# Side-chain replacements in a nanobody directed at an Eggerthellaceae PIN domain protein

The surface covered by the binder lay mostly near the C-terminal end of the target sequence, where a helix, a strand and adjoining loops formed a hydrophobic patch with a glutamate at its edge. The target was a PIN domain-containing protein from Eggerthellaceae, possibly represented by a single domain, and the binder was a 116-residue nanobody. All structures and binding outcomes described here were predictions, unsupported by experimental measurement.

Target sequence: MRAFLDTNVILDYLLDSRGSFHDPAVQLMKLVASGWMEAGFSTSQATDLYYSLRKAAGDETARRCLRGLFALCELYPTPPSACVDALELPIADYEGAVQIETARANGCEFIITRNLRDFEDSSVPYIDPVGFLALFH

Starting nanobody: EVQLQASGGGLVQAGGSLRLSCAASRSLSEFFASGWYRQAPGKQRELVASILTSGSTYYPDSVKGRFAISRDNAENTVYLQMNSLKPEDTAVYYCNTYKSGEGEFWGQGTQVTVSS

Predicted structure:
């Protein structure tokens, strides 16, 4: 399996302040760490992740978290076509649309996101972390 | 609402084969995944096979290499080919589908009995 991780799922994993979203994200990432599935995120998300982590925990911690993510996950290139083609998707959130086109361009089979509403018109299959874990335990 | 019709169960000797079918009332491309589960008397329902809309498949170790899930999108039907059957495979088999935002949809069970 080859999955694409939405930015919020990654933050839910890294930050224990995410409430009920944290534990499902941790369980999901255990499947990635064990090699049960391959998962990753886009080059266009890397800067968003840095700024969110720096804001929450400072520069040194943000860089340490990113090093861990790069070692654990695939880093999918966002091609120029993904940015252009995302403009034509019937998706209100442009960042979400770029994630969809990047996932498609990199052969991801599905997107893991907790914002199911934002992905309703996605051509790439999508699921939330709780739903995914319920299917596969 | 999704209607799922499971069929193809029966009695078979150990080492034999069966093929289960699950016909869906909606297009299989609408679902994130389709799957087969089984429940033996006194046991919890357990997953035996999944197929994603992408075509990727998953099997637990207990059936891996013996069972094969497939689908026919033109017929809206999911199949489970069961080979090298063992008495411990005796159970009621259920198909399901999953759609993000809507959850799981379950079919009626079909009995599989494997005699020694």
């Amino acid at each position: 399996m080859r999955a694409f991780l939405d930015t919020n799922v990654i933050l839910d994993y890294l930050l224990d302040s995410r409430g009920s979203f944290h534990d499902p994200a941790v369980q999901l990432m255990k499947l990635v760490a064990s090699g049960w599935m391959e998962a990753g995120f886009s080059t266009s998300q890397a800067t968003d992740l840095y700024y969110s982590l720096r804001k929450a925990a400072g520069d040194e911690t943000a860089r340490r978290c990113l090093r861990g993510l790069f070692a654990l996950c695939e880093l999918y290139p966002t091609p120029p076509s993904a940015c252009v083609d995302a403009l034509e998707l019937p998706i209100a959130d442009y960042e979400g649309a770029v994630q969809i086109e990047t996932a498609r361009a990199n052969g991801c089979e599905f997107i893991i996101t907790r914002n199911l509403r934002d992905f309703e018109d996605s051509s790439v299959p999508y699921i939330d972390p709780v739903g995914f874990l319920a299917l596969f335990h | 609402e999704v209607q799922l019709q499971a069929s193809g169960g029966g009695l078979v000797q150990a080492g034999g084969s069966l093929r289960l079918s699950c016909a869906a009332s909606r297009s299989l491309s609408e679902f994130f995944a389709s799957g087969w589960y089984r429940q033996a008397p006194g046991k919890q329902r357990e997953l035996v096979a999944s197929i994603l809309t992408s075509g990727s498949t998953y099997y637990p170790d207990s059936v891996k290499g013996r069972f094969a899930i497939s689908r026919d999108n033109a017929e809206n039907t999911v199949y489970l080919q069961m080979n090298s059957l063992k008495p411990e495979d005796t159970a009621v088999y259920y198909c399901n589908t999953y759609k993000s935002g809507e959850g799981e949809f379950w079919g009626q069970g079909t009995q599989v009995t494997v005699s020694s």

Residues were numbered sequentially along each chain, without an antibody numbering scheme. In the starting binder, Phe32 of CDR1 lay against target Phe110, Pro125, Tyr126, Ile127, Phe132 and Leu135. CDR2 covered the side bearing target Glu109 and Phe136, while CDR3 ran from target Tyr126 to Leu135. A script chose the replacements, applying each set to the best design so far.

## S54N, S56N and E104T

Binder Ser54 and Ser56 both hydrogen-bonded to target Glu109, and Glu104 in CDR3 grazed target Leu135. Together, S54N, S56N and E104T were expected to lower affinity greatly, and the starting design was retained.

Asn56 kept a hydrogen bond, but Asn54 scarcely reached the glutamate, Thr104 made no stable contact, and binder Phe32 lost target Phe132. The longer amide at position 54 may have fitted poorly where a short hydroxyl had served, although its effect was not isolated.

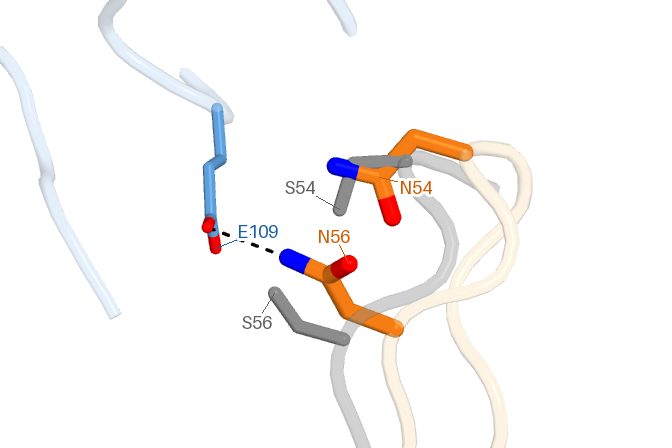
S54N and S56N beside target Glu109, with old side chains in gray, new ones in orange and target residues in blue. These views use one predicted model apiece and draw its polar contacts as dashes; the discussion ignores those that don't recur across predictions.

## T53L, S56Y and Y58V

In CDR2, Thr53 rested on target Pro125, Ser56 bonded to Glu109, and Tyr58 lay against Trp36 and Phe136. Carrying T53L, S56Y and Y58V, the binder formed a stronger predicted interaction than the starting design and became the best design so far.

Leu53 stayed on the proline, Tyr56 exchanged the hydrogen bond for packing against target Met1 and Glu109, and Val58 kept only Phe136. Aliphatic side chains at 53 and 58 plausibly suited their nonpolar partners, but no single replacement could be credited.

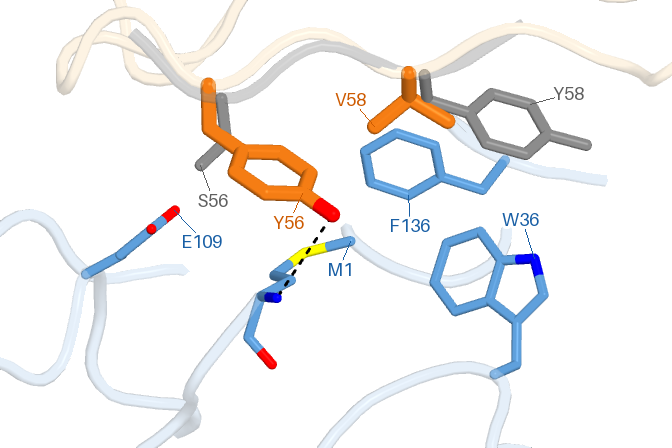
Y58V and S56Y with target Met1, Trp36, Glu109 and Phe136.

## Y56S and S100T

Binder Tyr56 lay against target Met1 and Glu109, while Ser100 in CDR3 touched target Tyr126 and hydrogen-bonded to its backbone. For Y56S with S100T, the predicted binding verdict was favorable, and both were carried forward.

Ser56 regained its bond to Glu109, and Thr100 kept the backbone bond while also reaching target Leu116. Binder Ala33 gained contact with target Leu135, as did Val58 with Trp36, though binder Tyr98 lost a hydrogen bond to target Asp128. Threonine's extra methyl group may have added packing without sacrificing the hydroxyl.

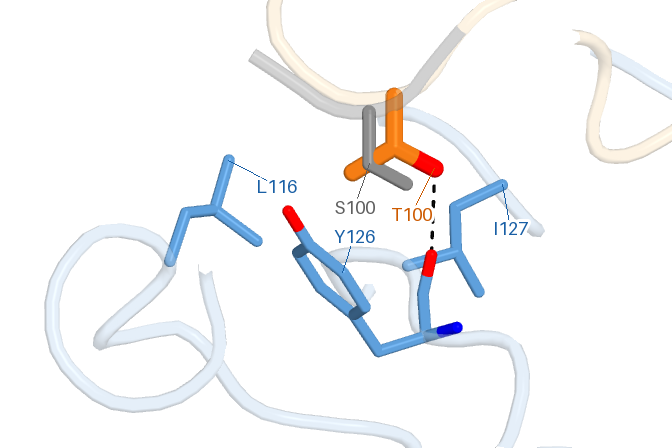
S100T with target Leu116, Tyr126 and Ile127.

## S56K and V58Y

Binder Ser56 bonded to target Glu109, and Val58 touched target Trp36 and Phe136. S56K and V58Y were expected to reduce affinity sharply and were discarded.

Lys56 only brushed Met1 and Glu109, forming no salt bridge despite its complementary charge. Tyr58 retained both aromatic partners, but framework Leu47 of the binder lost Phe136. The missing hydrogen bond, the bulkier ring, or both could have been responsible.

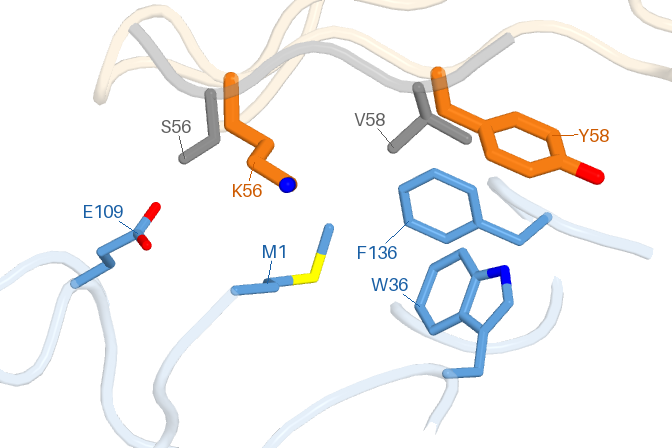
V58Y and S56K with target Met1, Trp36, Glu109 and Phe136.

## L53W, S54P and Y98F

Binder Leu53 touched target Pro125, Ser54 bonded to Glu109, and Tyr98 lay across Ile127, Gly131 and Leu135. With L53W, S54P and Y98F, the modelled interaction was far weaker than that of the best design so far, which remained in place.

Trp53 made only marginal contact with Pro125, and Pro54 touched Glu109 and Pro125 without a hydrogen bond. Because Phe98 preserved the tyrosine's packing, the CDR2 replacements seemed the likelier cause; proline both removes a hydrogen-bond donor and constrains the backbone.

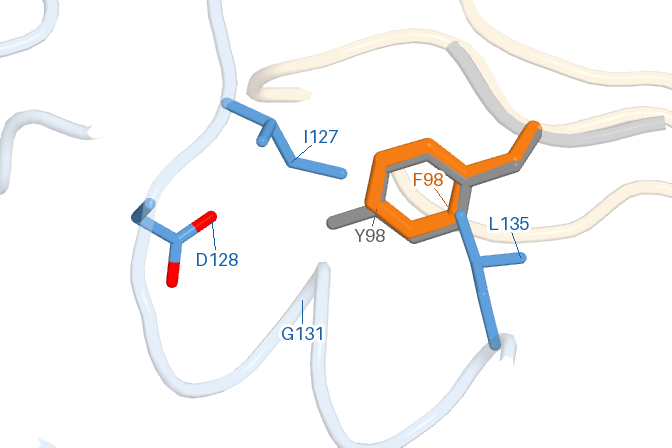
Y98F with target Ile127, Asp128, Gly131 and Leu135.

## S50R

Ser50 in CDR2 made only glancing contact with target Phe136. The computed verdict on S50R was favorable for binding, and this variant became the best design so far.

Arg50 packed against target Leu135 and Phe136 and hydrogen-bonded to the Leu135 backbone, while binder Tyr37 lost its own bond to that backbone. As the sole replacement, arginine accounted for the gain, probably because its long side chain offered nonpolar contact and delivered a donor to the end of the helix.

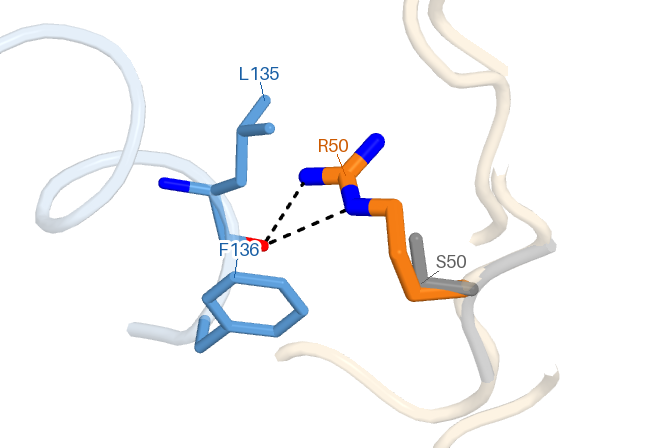
S50R with target Leu135 and Phe136.

## F32V

Binder Phe32 sat among target Phe110, Pro125, Tyr126, Ile127, Phe132 and Leu135. F32V was expected to lower affinity and was not kept.

Of those partners, Val32 reached only Phe110. Binder Val58 also lost target Trp36, and a new bond from binder Tyr37 to the target His137 backbone did not compensate. Valine was presumably too small to fill this hydrophobic site.

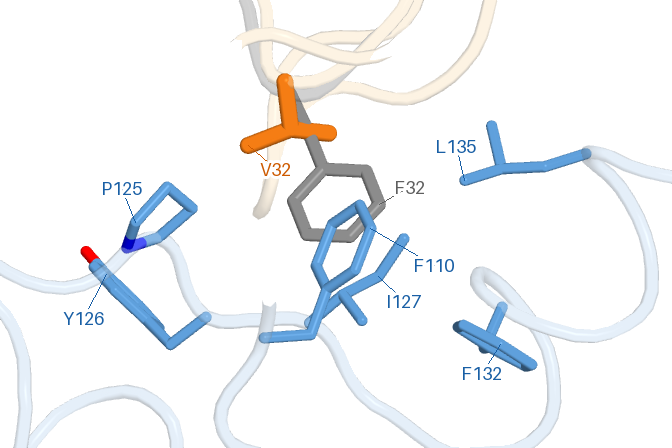
F32V with target Phe110, Pro125, Tyr126, Ile127, Phe132 and Leu135.

## L52M

Leu52 in CDR2 contacted target Met1, Phe110 and Phe136. Carrying L52M, the binder formed a predicted interaction that roughly matched that of the best design so far, and leucine was retained.

Met52 touched the same residues, suggesting that a flexible hydrophobic side chain of similar size could do the same work.

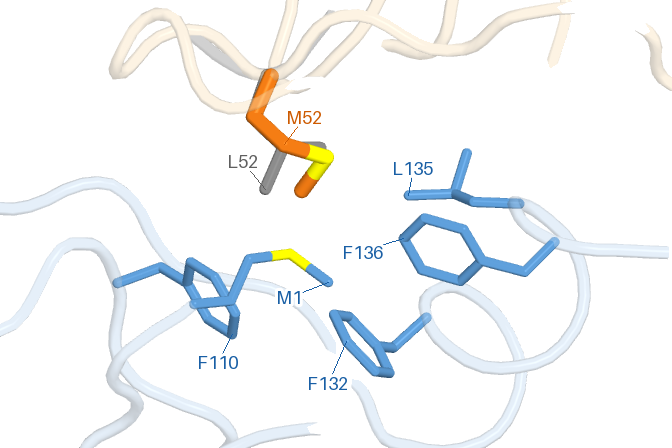
L52M with target Met1, Phe110, Phe132, Leu135 and Phe136.

## T100F

Binder Thr100 touched target Leu116 and Tyr126 and bonded to the latter's backbone. For T100F, the predicted binding verdict was strongly unfavorable, so threonine stayed.

Phe100 lay against Pro125 and Tyr126 but lost both the backbone bond and Leu116. Binder Leu53 also left Pro125, although Tyr98 recovered its bond to target Asp128. A large ring apparently could not substitute for a small hydroxyl-bearing side chain here.

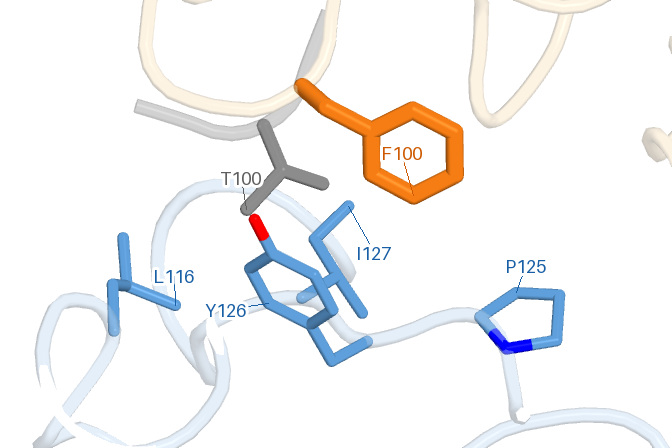
T100F with target Leu116, Pro125, Tyr126 and Ile127.

## L52I, S56A and T100S

Binder Leu52 touched target Met1, Phe110 and Phe136, Ser56 bonded to Glu109, and Thr100 bridged Leu116 and Tyr126. L52I, S56A and T100S were expected to lower affinity substantially, and none was adopted.

Ile52 lost Met1, Ala56 lacked the hydroxyl for Glu109, and Ser100 kept its backbone bond but lost Leu116. Binder Phe32, Ala33 and Leu47 also shed contacts with the target's last helix. Several small losses had probably accumulated.

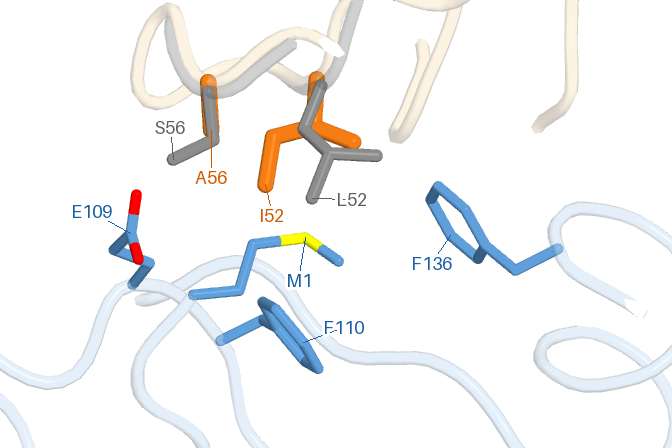
L52I and S56A with target Met1, Glu109, Phe110 and Phe136.

## S56L and G101R

Binder Ser56 bonded to target Glu109, while Gly101 in CDR3 just reached target Leu116. With S56L and G101R, the computed interaction was much weaker than that of the best design so far, and the variant was set aside.

Arg101 packed against target Leu116 and Arg117 and formed a salt bridge with Glu120, but brought its positive charge close to that of Arg117. Leu56 touched only Met1, binder Leu52 lost Phe110, and Ser54 lost its bond to Glu109. Repulsion and the loss of both glutamate bonds may have outweighed the salt bridge.

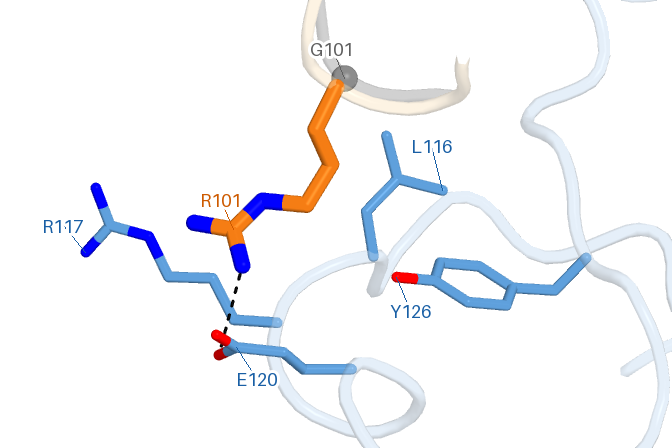
G101R with target Leu116, Arg117, Glu120 and Tyr126.

## R50G, S56R and T100R

Binder Arg50, Ser56 and Thr100 hydrogen-bonded to target Leu135, Glu109 and Tyr126, respectively. The predicted verdict on R50G, S56R and T100R was heavily unfavorable, and they were rejected.

The binder could not be placed reliably, so no contacts explained the result. Altering three polar anchors at once was a plausible cause.

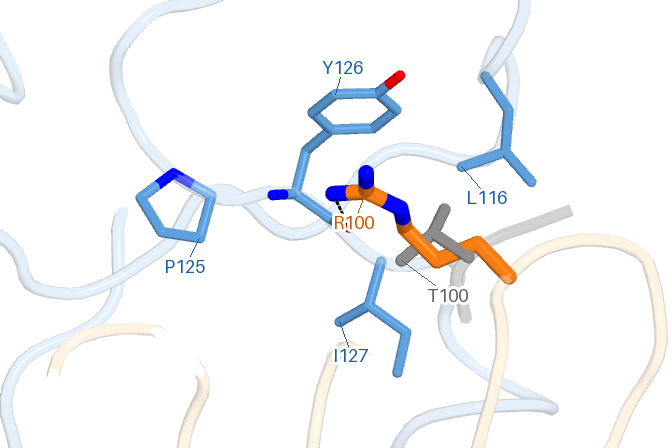
T100R with target Leu116, Pro125, Tyr126 and Ile127.

## L53Q, V58D and Y98M

Binder Leu53 rested on target Pro125, Val58 on Trp36 and Phe136, and Tyr98 on Ile127, Gly131 and Leu135. L53Q, V58D and Y98M were expected to weaken binding greatly and were not carried forward.

Gln53 still touched the proline, but Asp58 had no lasting contact and Met98 lost Leu135. Binder Phe32 and Leu47 lost target Phe132 and Phe136, respectively. A carboxylate facing aromatic residues was a likely liability, given the cost of removing it from water.

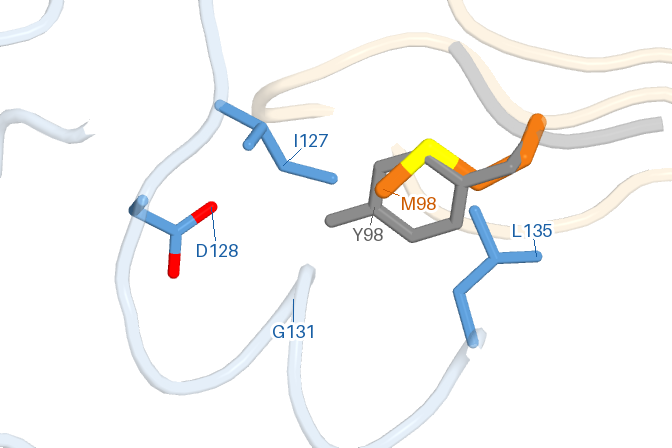
Y98M with target Ile127, Asp128, Gly131 and Leu135.

## S56R, V58A and Y98W

Binder Ser56 engaged target Glu109, Val58 met Trp36 and Phe136, and Tyr98 spanned Ile127, Gly131 and Leu135. Carrying S56R, V58A and Y98W, the binder formed a far weaker predicted interaction, leaving the best design so far unchanged.

Arg56 touched Met1 and formed a salt bridge with Glu109, but Ala58 lost steady contact and Trp98 lost Ile127. Binder Leu47 and Arg50 left Phe136, Phe32 traded Phe132 for Phe136, and Thr100 gained Ile127. The salt bridge seemingly could not offset the disturbed hydrophobic packing.

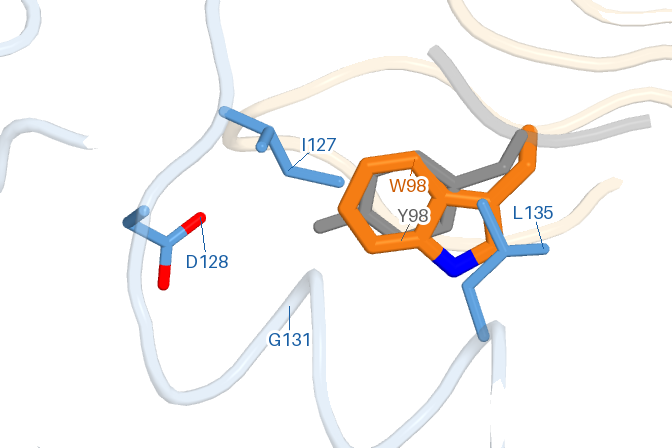
Y98W with target Ile127, Asp128, Gly131 and Leu135.

## L52Q, Y98L and T100I

Binder Leu52 contacted target Met1, Phe110 and Phe136, Tyr98 lay on Ile127 and the last helix, and Thr100 bonded to the Tyr126 backbone. For L52Q, Y98L and T100I, the computed binding verdict was very unfavorable, and the variant was dropped.

No dependable binding geometry emerged from which to read contacts. On chemical grounds, Gln52 would have put a polar group against a nonpolar surface, and Ile100 lacked the hydroxyl.

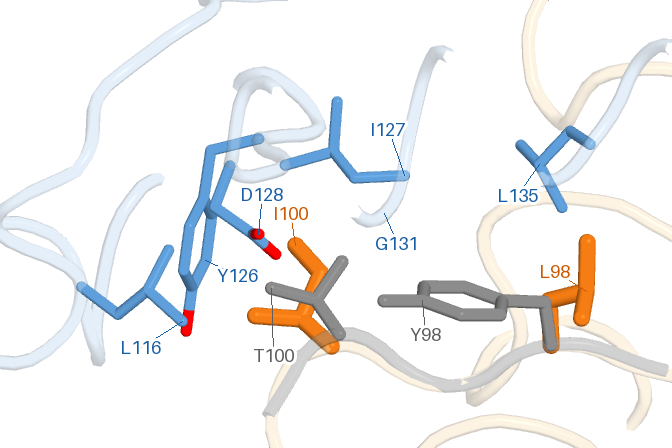
T100I and Y98L, superimposed on the earlier design's pose, with target Leu116, Tyr126, Ile127, Asp128, Gly131 and Leu135.

## A33D and S54N

Binder Ala33 in CDR1 touched target Leu135, and Ser54 bonded to target Glu109. A33D and S54N were expected to lower affinity severely, and neither was kept.

The binder adopted a different pose, with Asp33 forming a salt bridge to target Arg64. Asn54 touched the target's own Ala33 and Leu72 and bonded to its Ala71 backbone. A charge beside Leu135 may have disfavored the original arrangement, although S54N had also appeared in an earlier unfavorable variant.

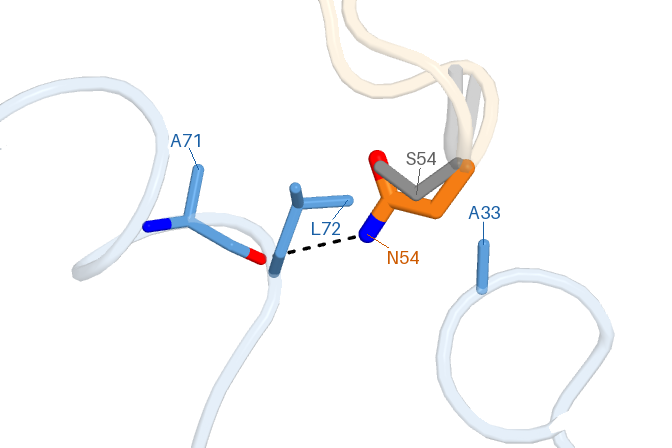
S54N, with the old binder superimposed on the new pose, beside target Ala33, Ala71 and Leu72.

## The resulting design and the target's preferences

The best design overall carried S50R, T53L, Y58V and S100T. It was predicted to bind far better than the starting nanobody, and its interface was modelled with confidence.

Final nanobody: EVQLQASGGGLVQAGGSLRLSCAASRSLSEFFASGWYRQAPGKQRELVARILLSGSTVYPDSVKGRFAISRDNAENTVYLQMNSLKPEDTAVYYCNTYKTGEGEFWGQGTQVTVSS

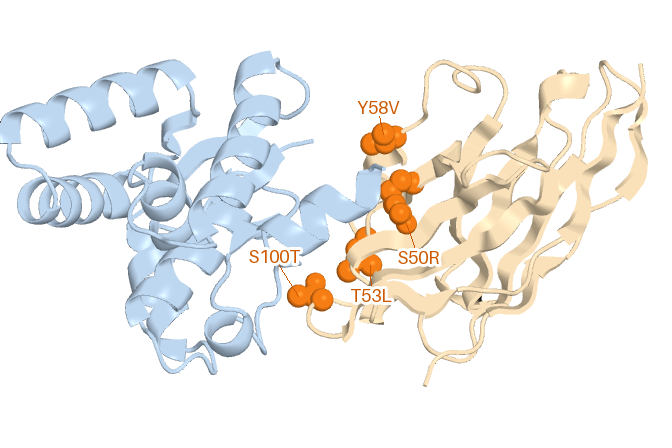
The whole final complex, with the target in pale blue, the binder in pale orange and side chains differing from the start as orange spheres.

The predictions favored a hydrophobic center built on a large aromatic residue at binder position 32. Around it lay leucine or methionine at 52, Ala33 and Tyr98 against target Leu135, Leu47 and Val58 against target Phe136, and Leu53 on target Pro125. Preferences at 33, 53, 54, 56, 58 and 98 were less certain, since these positions changed only in combination, and position 47 was never varied.

At the edges, the predictions favored hydrogen-bond donors of suitable length: serines at 54 and 56 for target Glu109, threonine at 100 for the Tyr126 backbone, and arginine at 50 for the Leu135 backbone. Position 56 also accommodated tyrosine in one improved variant. They argued against shrinking Phe32 or placing a bulky residue at 100 and, more tentatively, against acidic residues at 33 or 58, losing the Ser54 hydroxyl, or gaining a salt bridge at the expense of existing packing and hydrogen bonds.